Q: A methionine on a target strand lies among several side chains of a 76-residue minibinder. The target is a DUF4468 domain-containing protein from Psychrobacter.

Target sequence: MRNTFLAVTAASFLAVTGCATMEQVKQPPMTQYQKVIDIPNTSKDEVYEGARQWFAKSFRDSNSVLRYQDKESGSIIGKGNAKMSCSGMACIGTPRNLQFTVKVDAKDNRARITFDDLMIHTPYNYNSGIPIPESTSKLLLDEEKENAKKLLDSTVDRFSNDIKVTSNGNDNW

Starting binder: MKVTPKKLTTEDGKTLPVEVFTPDDDDDKKPVMIKVFILPSDIKKYAKEIRRVLKKNGFDMKPKPGKNGPAYFYPN

Predicted complex (target, then binder):
């Protein structure tokens, strides 16, 4: 009675009747990205002023709108739109932007930066003479999420550096 | 334009991201374009299989002639 092993092996080969398939993506979208940045020897007011200047110079282009700023609470909220700085196929041949709401909360010796309401915007464009329609979509694909993380990591690094430089601004003569 | 993400899994187990572009209304309209995220070096190997999978799923679409990824598919 050793045919059971052979039958299991044959069933295993029959189970590999894999056809190429196309399925819906069911993973939840990436909607938020948040970081906390340590800024030593820097008061809440100094952190807030550095963040305010970062907003002024980073989102000076027409795609940036400040929505809220309150020095007492130490919070600034704006909307942003940034060209996807990415590698790989998601960016080939089609320009894409990351749209977001950005909030900065200032405290003594730290800042919290939150990117919320993440969306991918694809402007109307052409690829080899064929029109590509304008669209806005959630970040559902793993490659989209990774490209957004790379962009936002880079953005946070610039924010962190700018705040640290600005917080030392009274000695920049 | 409404964009619906999907996954295409080839017979050899490669997973390719796909985006299906349909008009914004709620009718079950046919796609105006399908974008398949595939490296240029892989397009030749998988092009026939991808078209077969799309057709099996009700999308009788032809590829745009060209060399560069991603691969775009359009109605006949």
């Amino acid at each position: 009675m050793r045919n059971t092993f052979l039958a299991v092996t044959a069933a295993s080969f029959l189970a590999v009747t894999g056809c190429a398939t196309m399925e819906q993506v069911k993973q939840p979208p990436m909607t938020q990205y948040q970081k906390v940045i340590d800024i030593p020897n820097t008061s809440k007011d100094e952190v807030y002023e550095g963040a305010r200047q970062w907003f002024a110079k980073s989102f000076r282009d027409s795609n940036s709108v400040l929505r809220y700023q309150d020095k007492e609470s130490g919070s600034i909220i704006g909307k942003g739109n940034a060209k996807m700085s990415c590698s790989g196929m998601a960016c080939i041949g089609t320009p894409r932007n990351l749209q977001f709401t950005v909030k900065v909360d200032a405290k003594d010796n730290r800042a919290r930066i939150t990117f919320d309401d993440l969306m991918i915007h694809t402007p109307y464009n052409y690829n080899s003479g064929i029109p590509i329609p304008e669209s806005t979509s959630k970040l559902l694909l793993d490659e989209e999420k990774e490209n957004a993380k790379k962009l936002l990591d880079s953005t946070v690094d610039r924010f962190s550096n700018d705040i640290k430089v600005t917080s030392n601004g009274n000695d920049n003569w | 334009m409404k964009v619906t993400p999907k996954k295409l899994t080839t017979e050899d187990g490669k997973t390719l991201p796909v985006e299906v572009f349909t008009p914004d209304d709620d009718d079950d309209k046919k796609p105006v374009m399908i974008k398949v995220f595939i490296l240029p070096s892989d397009i030749k190997k998988y092009a026939k299989e991808i078209r077969r999978v799309l057709k099996k799923n009700g999308f009788d679409m032809k590829p745009k002639p060209g060399k560069n990824g991603p691969a775009y598919f359009y109605p006949n």

Which methionine is it?

A: The target's Met22, in the stretch that pairs with the binder's first strand. All structures and binding effects here come from prediction, not laboratory measurement.

Q: What does Lys6→Tyr do in the binder's first strand?

A: Predicted affinity rises. Tyr6 keeps lysine's contacts with target Met22 and Glu23 and adds Gln24, so its broad ring probably covers this strand better. This becomes the working design.

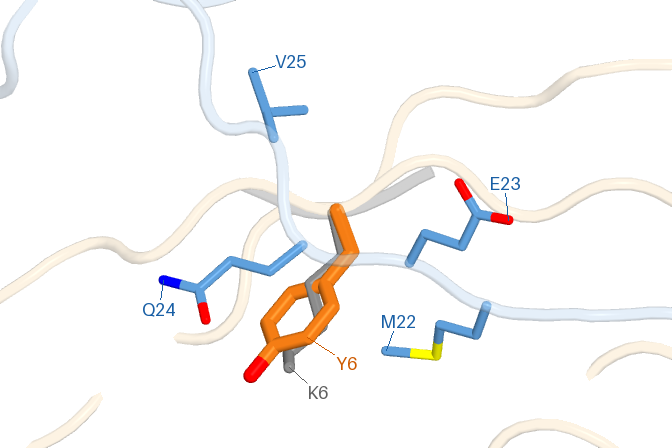
Lys6→Tyr beside target Met22, Glu23 and Gln24, with the old side chain gray, the new one orange and target residues blue. Throughout, dashed lines are the polar contacts of just the one model drawn; the text goes by what most predictions agree on, which may be fewer bonds.

Q: And Phe21→Ile in the second strand, with the loop edits Phe37→Tyr and Leu39→Val?

A: Predicted affinity is about level, so none is kept. Ile21 trades target Ser135 for Pro133, Tyr37 hydrogen-bonds to target Arg96, and Val39 adds target Ala90. Binder Pro17 loses target Leu141, and gains and losses may cancel.

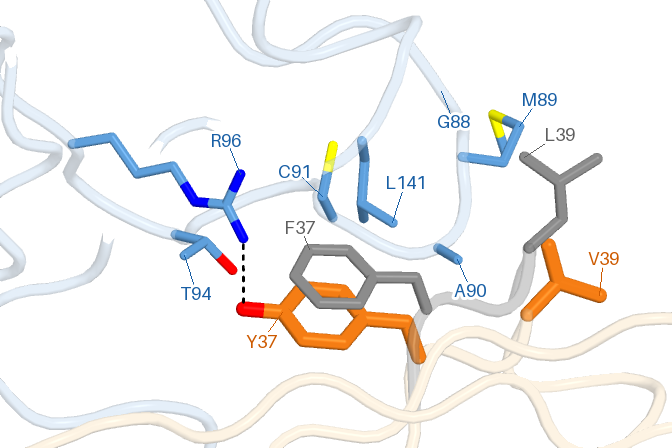
Phe37→Tyr and Leu39→Val near target Met89, Ala90, Cys91 and Arg96.

Q: What about Glu19→Asn, Ile38→Phe and Pro65→Trp?

A: This design underperforms in silico. Neutral Asn19, in the second strand, gives up the salt bridge to target Arg96, a plausible cause though not an isolated one. In the loops, Phe38 finds no steady partner and Trp65 only grazes target Ile130.

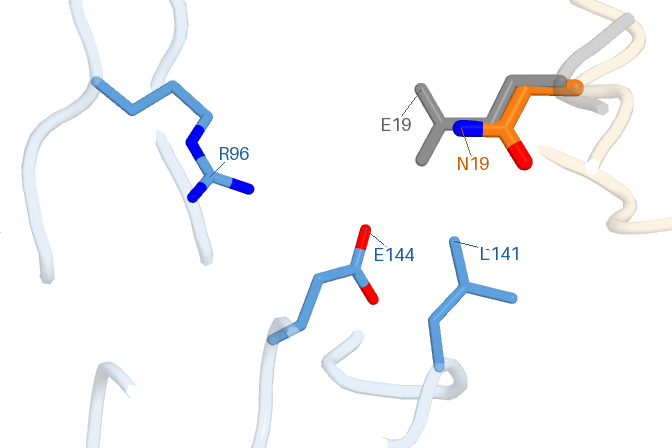
Glu19→Asn near target Arg96, Leu141 and Glu144.

Q: How do Pro5→Leu, Phe37→Gly and Gly66→Ser fare?

A: They are predicted to bind better, and all join the working design. Leu5 retains proline's contacts with target Val25, Leu140 and Leu141, and may suit a strand better. Gly37 and Ser66 touch little, but binder Pro17 now meets target Ala90, and binder Lys35 hydrogen-bonds to that alanine's backbone. Removing the ring may make room, though credit cannot be divided.

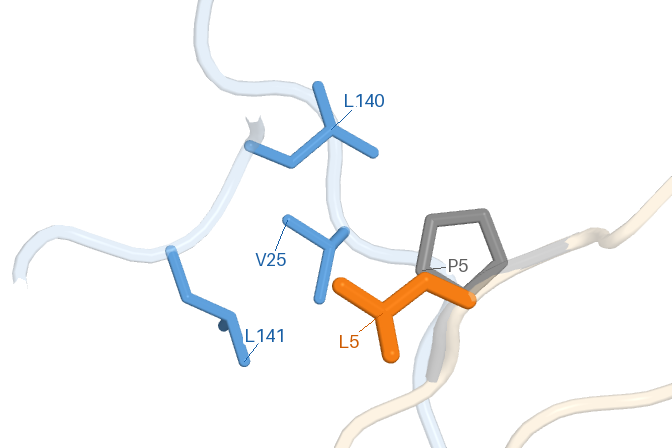
Pro5→Leu against target Val25, Leu140 and Leu141.

Q: Val53→Ile in the helix, with Gly69→Leu in a loop?

A: Predicted affinity falls. Ile53 keeps target Ala20 but loses Met22. Leu69 gains target Ile92, while binder Glu49 and Tyr74 lose target Ala20 and Ile130, respectively. Either larger side chain could be disturbing the fit.

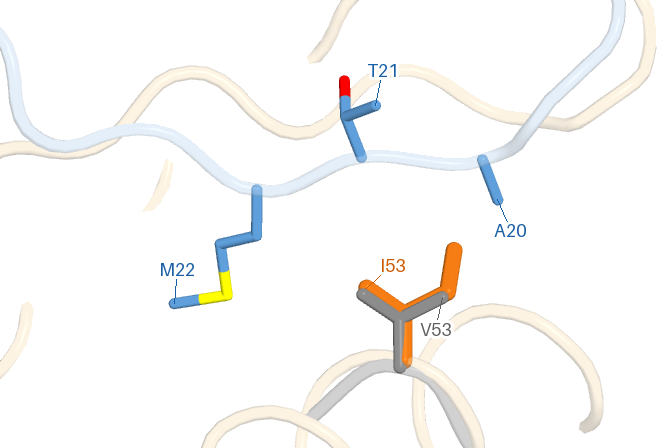
Val53→Ile near target Ala20, Thr21 and Met22.

Q: What follows from the loop edits Glu11→Met and Ile38→Asn?

A: The design is predicted to bind far worse. Met11 adds target Gly18 to Cys19 and Ala20, and Asn38 meets target Ala90. However, binder Pro17 and Lys35 both lose Ala90, and Pro17 also leaves target Met89, suggesting a weaker hold on that helix.

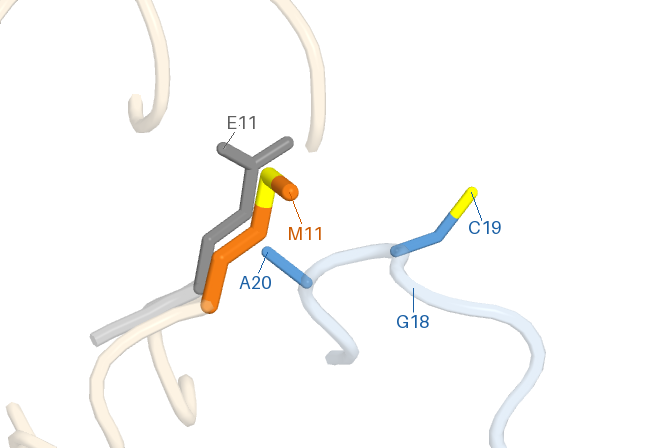
Glu11→Met near target Gly18, Cys19 and Ala20, with the old binder laid onto the new pose.

Q: And Phe21→Ile, paired with Pro70→Asn?

A: It outperforms the working design in silico and replaces it. Ile21 keeps target Pro133 while releasing Ser135. Asn70, in a loop, still rests on target Ile92 and hydrogen-bonds to its backbone, which proline's side chain cannot do. Binder Val3 also gains backbone pairing with target Thr136.

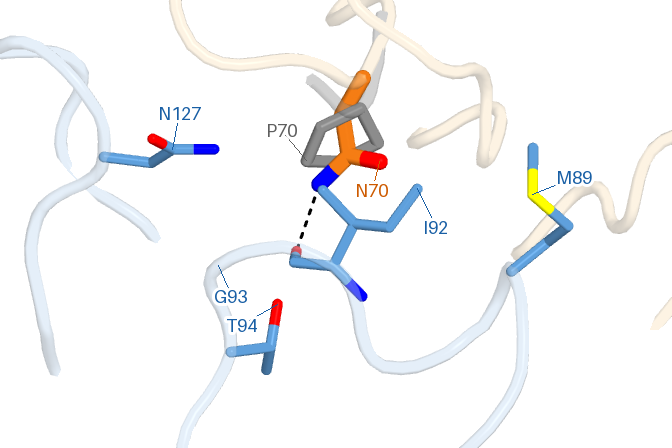
Pro70→Asn near target Ile92, Gly93 and Thr94.

Q: What does Val53→Thr do alone?

A: Predicted affinity holds steady, and valine stays. Threonine, similar in shape but polar, keeps target Ala20 and exchanges Met22 for Thr21. Direct contact with Met22 therefore seems dispensable from this position.

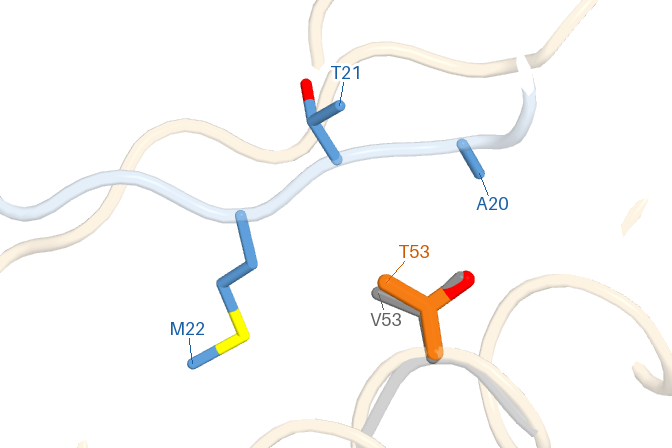
Val53→Thr beside target Ala20, Thr21 and Met22.

Q: What about the reversal Ile21→Phe?

A: Predicted affinity decreases. The ring regains target Ser135, but binder Val3 loses its pairing with target Thr136, while binder Met1 pairs with target Glu134. This isolates a benefit of isoleucine in the working design, perhaps because it lets the neighboring strand settle.

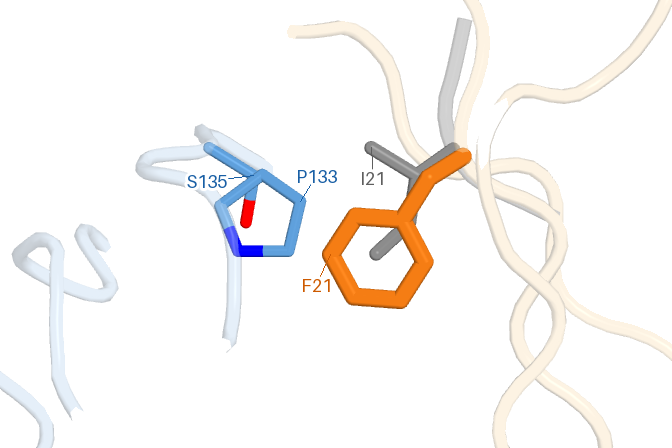
Ile21→Phe near target Pro133 and Ser135.

Q: And Lys64→Ile with Gly69→Asn, both in a loop?

A: The pair underperforms in silico. Ile64 touches target Ile130 as lysine does. Asn69 meets target Met89 but drops glycine's backbone bond to target Asn127, and binder Lys35 loses its bonds to target Ala90 and Thr94. The loop may need glycine's flexibility, although neither replacement at 69 comes alone.

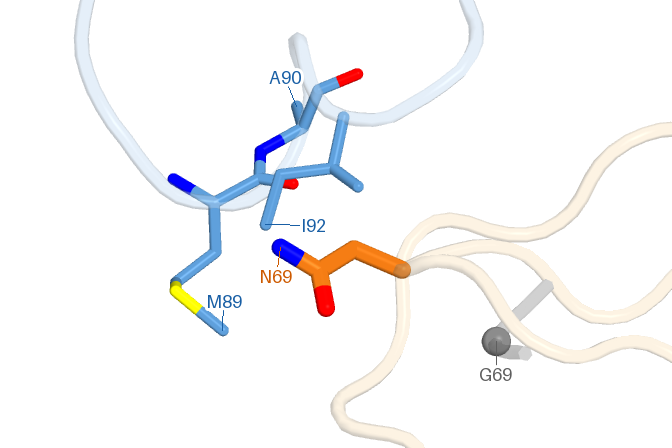
Gly69→Asn near target Met89, Ala90 and Ile92.

Q: Thr15→Ile in the second strand, and Asp28→Pro in a loop?

A: Predicted binding is essentially unchanged, so neither is adopted. Neither position contacts the target steadily, before or after.

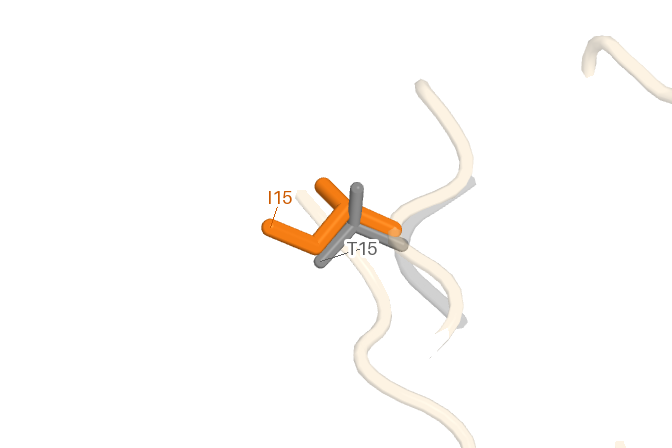
Thr15→Ile, with no target residue close enough to draw.

Q: How about Glu11→Val, Ile38→Phe and Glu49→Asn?

A: Together they are predicted to bind worse. Val11 trades target Ala20 for Ala15, and Asn49, in the helix, also leaves Ala20. Phe38 settles on target Met89 and Ala90, possibly displacing binder Pro17 and Leu39, which both lose Met89.

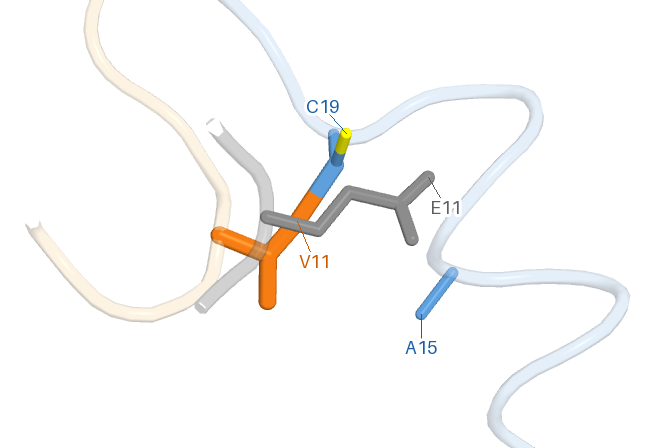
Glu11→Val near target Ala15 and Cys19, with the old binder laid onto the new pose.

Q: What happens with Thr10→Ile and Met33→Tyr, in the first and third strands?

A: Predicted affinity falls sharply. Ile10 remains peripheral, and Tyr33 keeps methionine's partners, target Ile132 and Pro133. Binder Ile21 loses Pro133, and binder Val53 loses target Met22. The rigid ring may crowd its neighbors, but the contacts don't explain so large a drop.

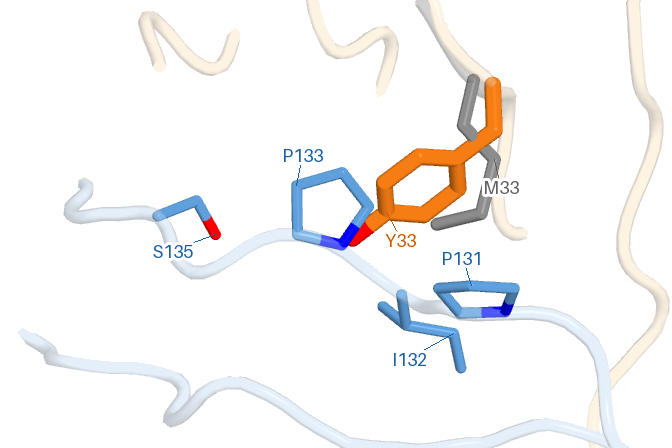
Met33→Tyr near target Pro131, Ile132, Pro133 and Ser135.

Q: And Thr9→Ala in the first strand?

A: There is no clear change in predicted affinity, and threonine stays. The hydrogen bond to target Thr21 runs between backbones, so alanine makes it too.

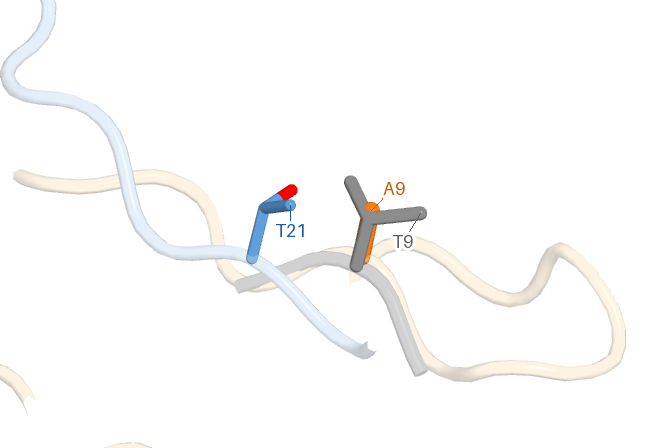
Thr9→Ala opposite target Thr21.

Q: What of Thr4→Ile, Glu49→Tyr and Asn68→Gly?

A: The design performs about the same in silico and is not kept. Ile4 still touches target Gln24, and Tyr49 target Ala20. Gly68 gives up a side-chain bond to target Ser128 but preserves the backbone one, so the main partners remain.

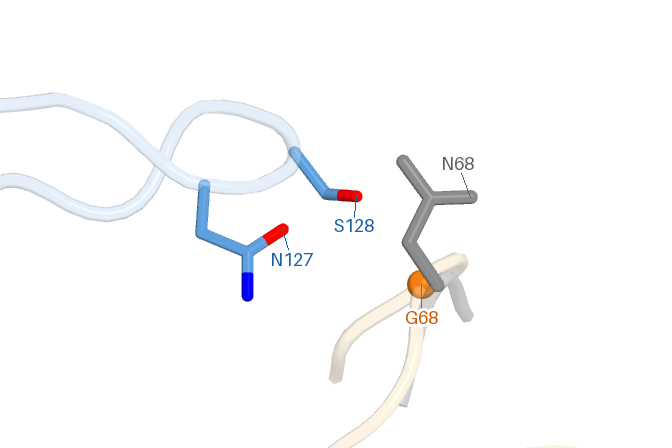
Asn68→Gly near target Asn127 and Ser128.

Q: And Leu54→Met in the helix?

A: Predicted affinity stays level, and leucine remains. Both hydrophobic side chains lie against target Met22, apparently serving equally well.

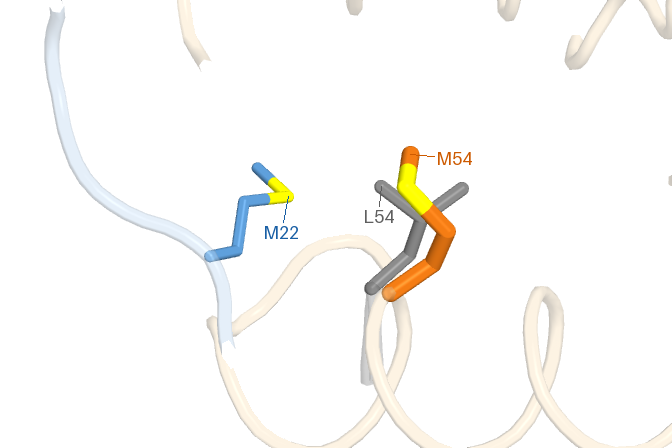
Leu54→Met against target Met22.

Q: Which design is best overall?

A: The one carrying Pro5→Leu, Lys6→Tyr, Phe21→Ile, Phe37→Gly, Gly66→Ser and Pro70→Asn. It is predicted to bind far better than the start, with a confidently modelled interface.

Final binder: MKVTLYKLTTEDGKTLPVEVITPDDDDDKKPVMIKVGILPSDIKKYAKEIRRVLKKNGFDMKPKPSKNGNAYFYPN

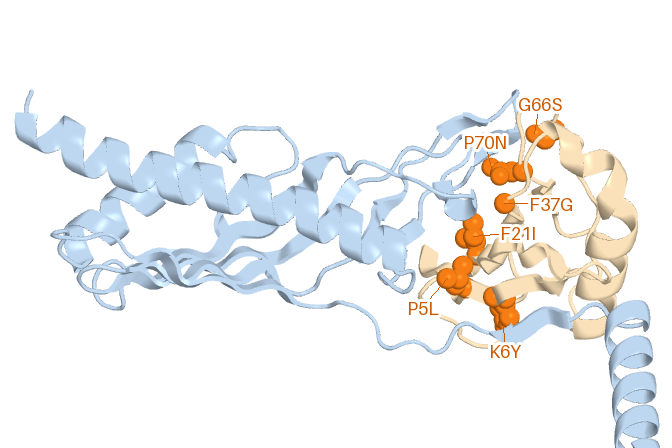
The whole final complex, with the target pale blue, the binder pale orange and side chains that differ from the start as orange spheres.

Q: What does this target want from a binder?

A: The predictions favor a first strand whose backbone pairs with target Thr21, Glu23, Val25 and Thr136. It carries a hydrophobic residue at 5 and tyrosine at 6, while binder Leu54 and Phe59 help surround target Met22. Facing target Pro133, isoleucine is preferred to phenylalanine at binder 21, with Met33 alongside.

The favored polar contacts are binder Glu19 with target Arg96, binder Lys35 with target Ala90 and Thr94, and binder Asn70 with target Ile92, though none is isolated. Binder positions 9, 53 and 54 tolerate alanine, threonine and methionine, respectively.

The predictions caution against losing Glu19, replacing Gly69, Glu11 or Ile38, or putting tyrosine at 33, though all that evidence comes from combined edits. They also disfavor designs that loosen the hold on target Met89 and Ala90, even when new contacts appear elsewhere.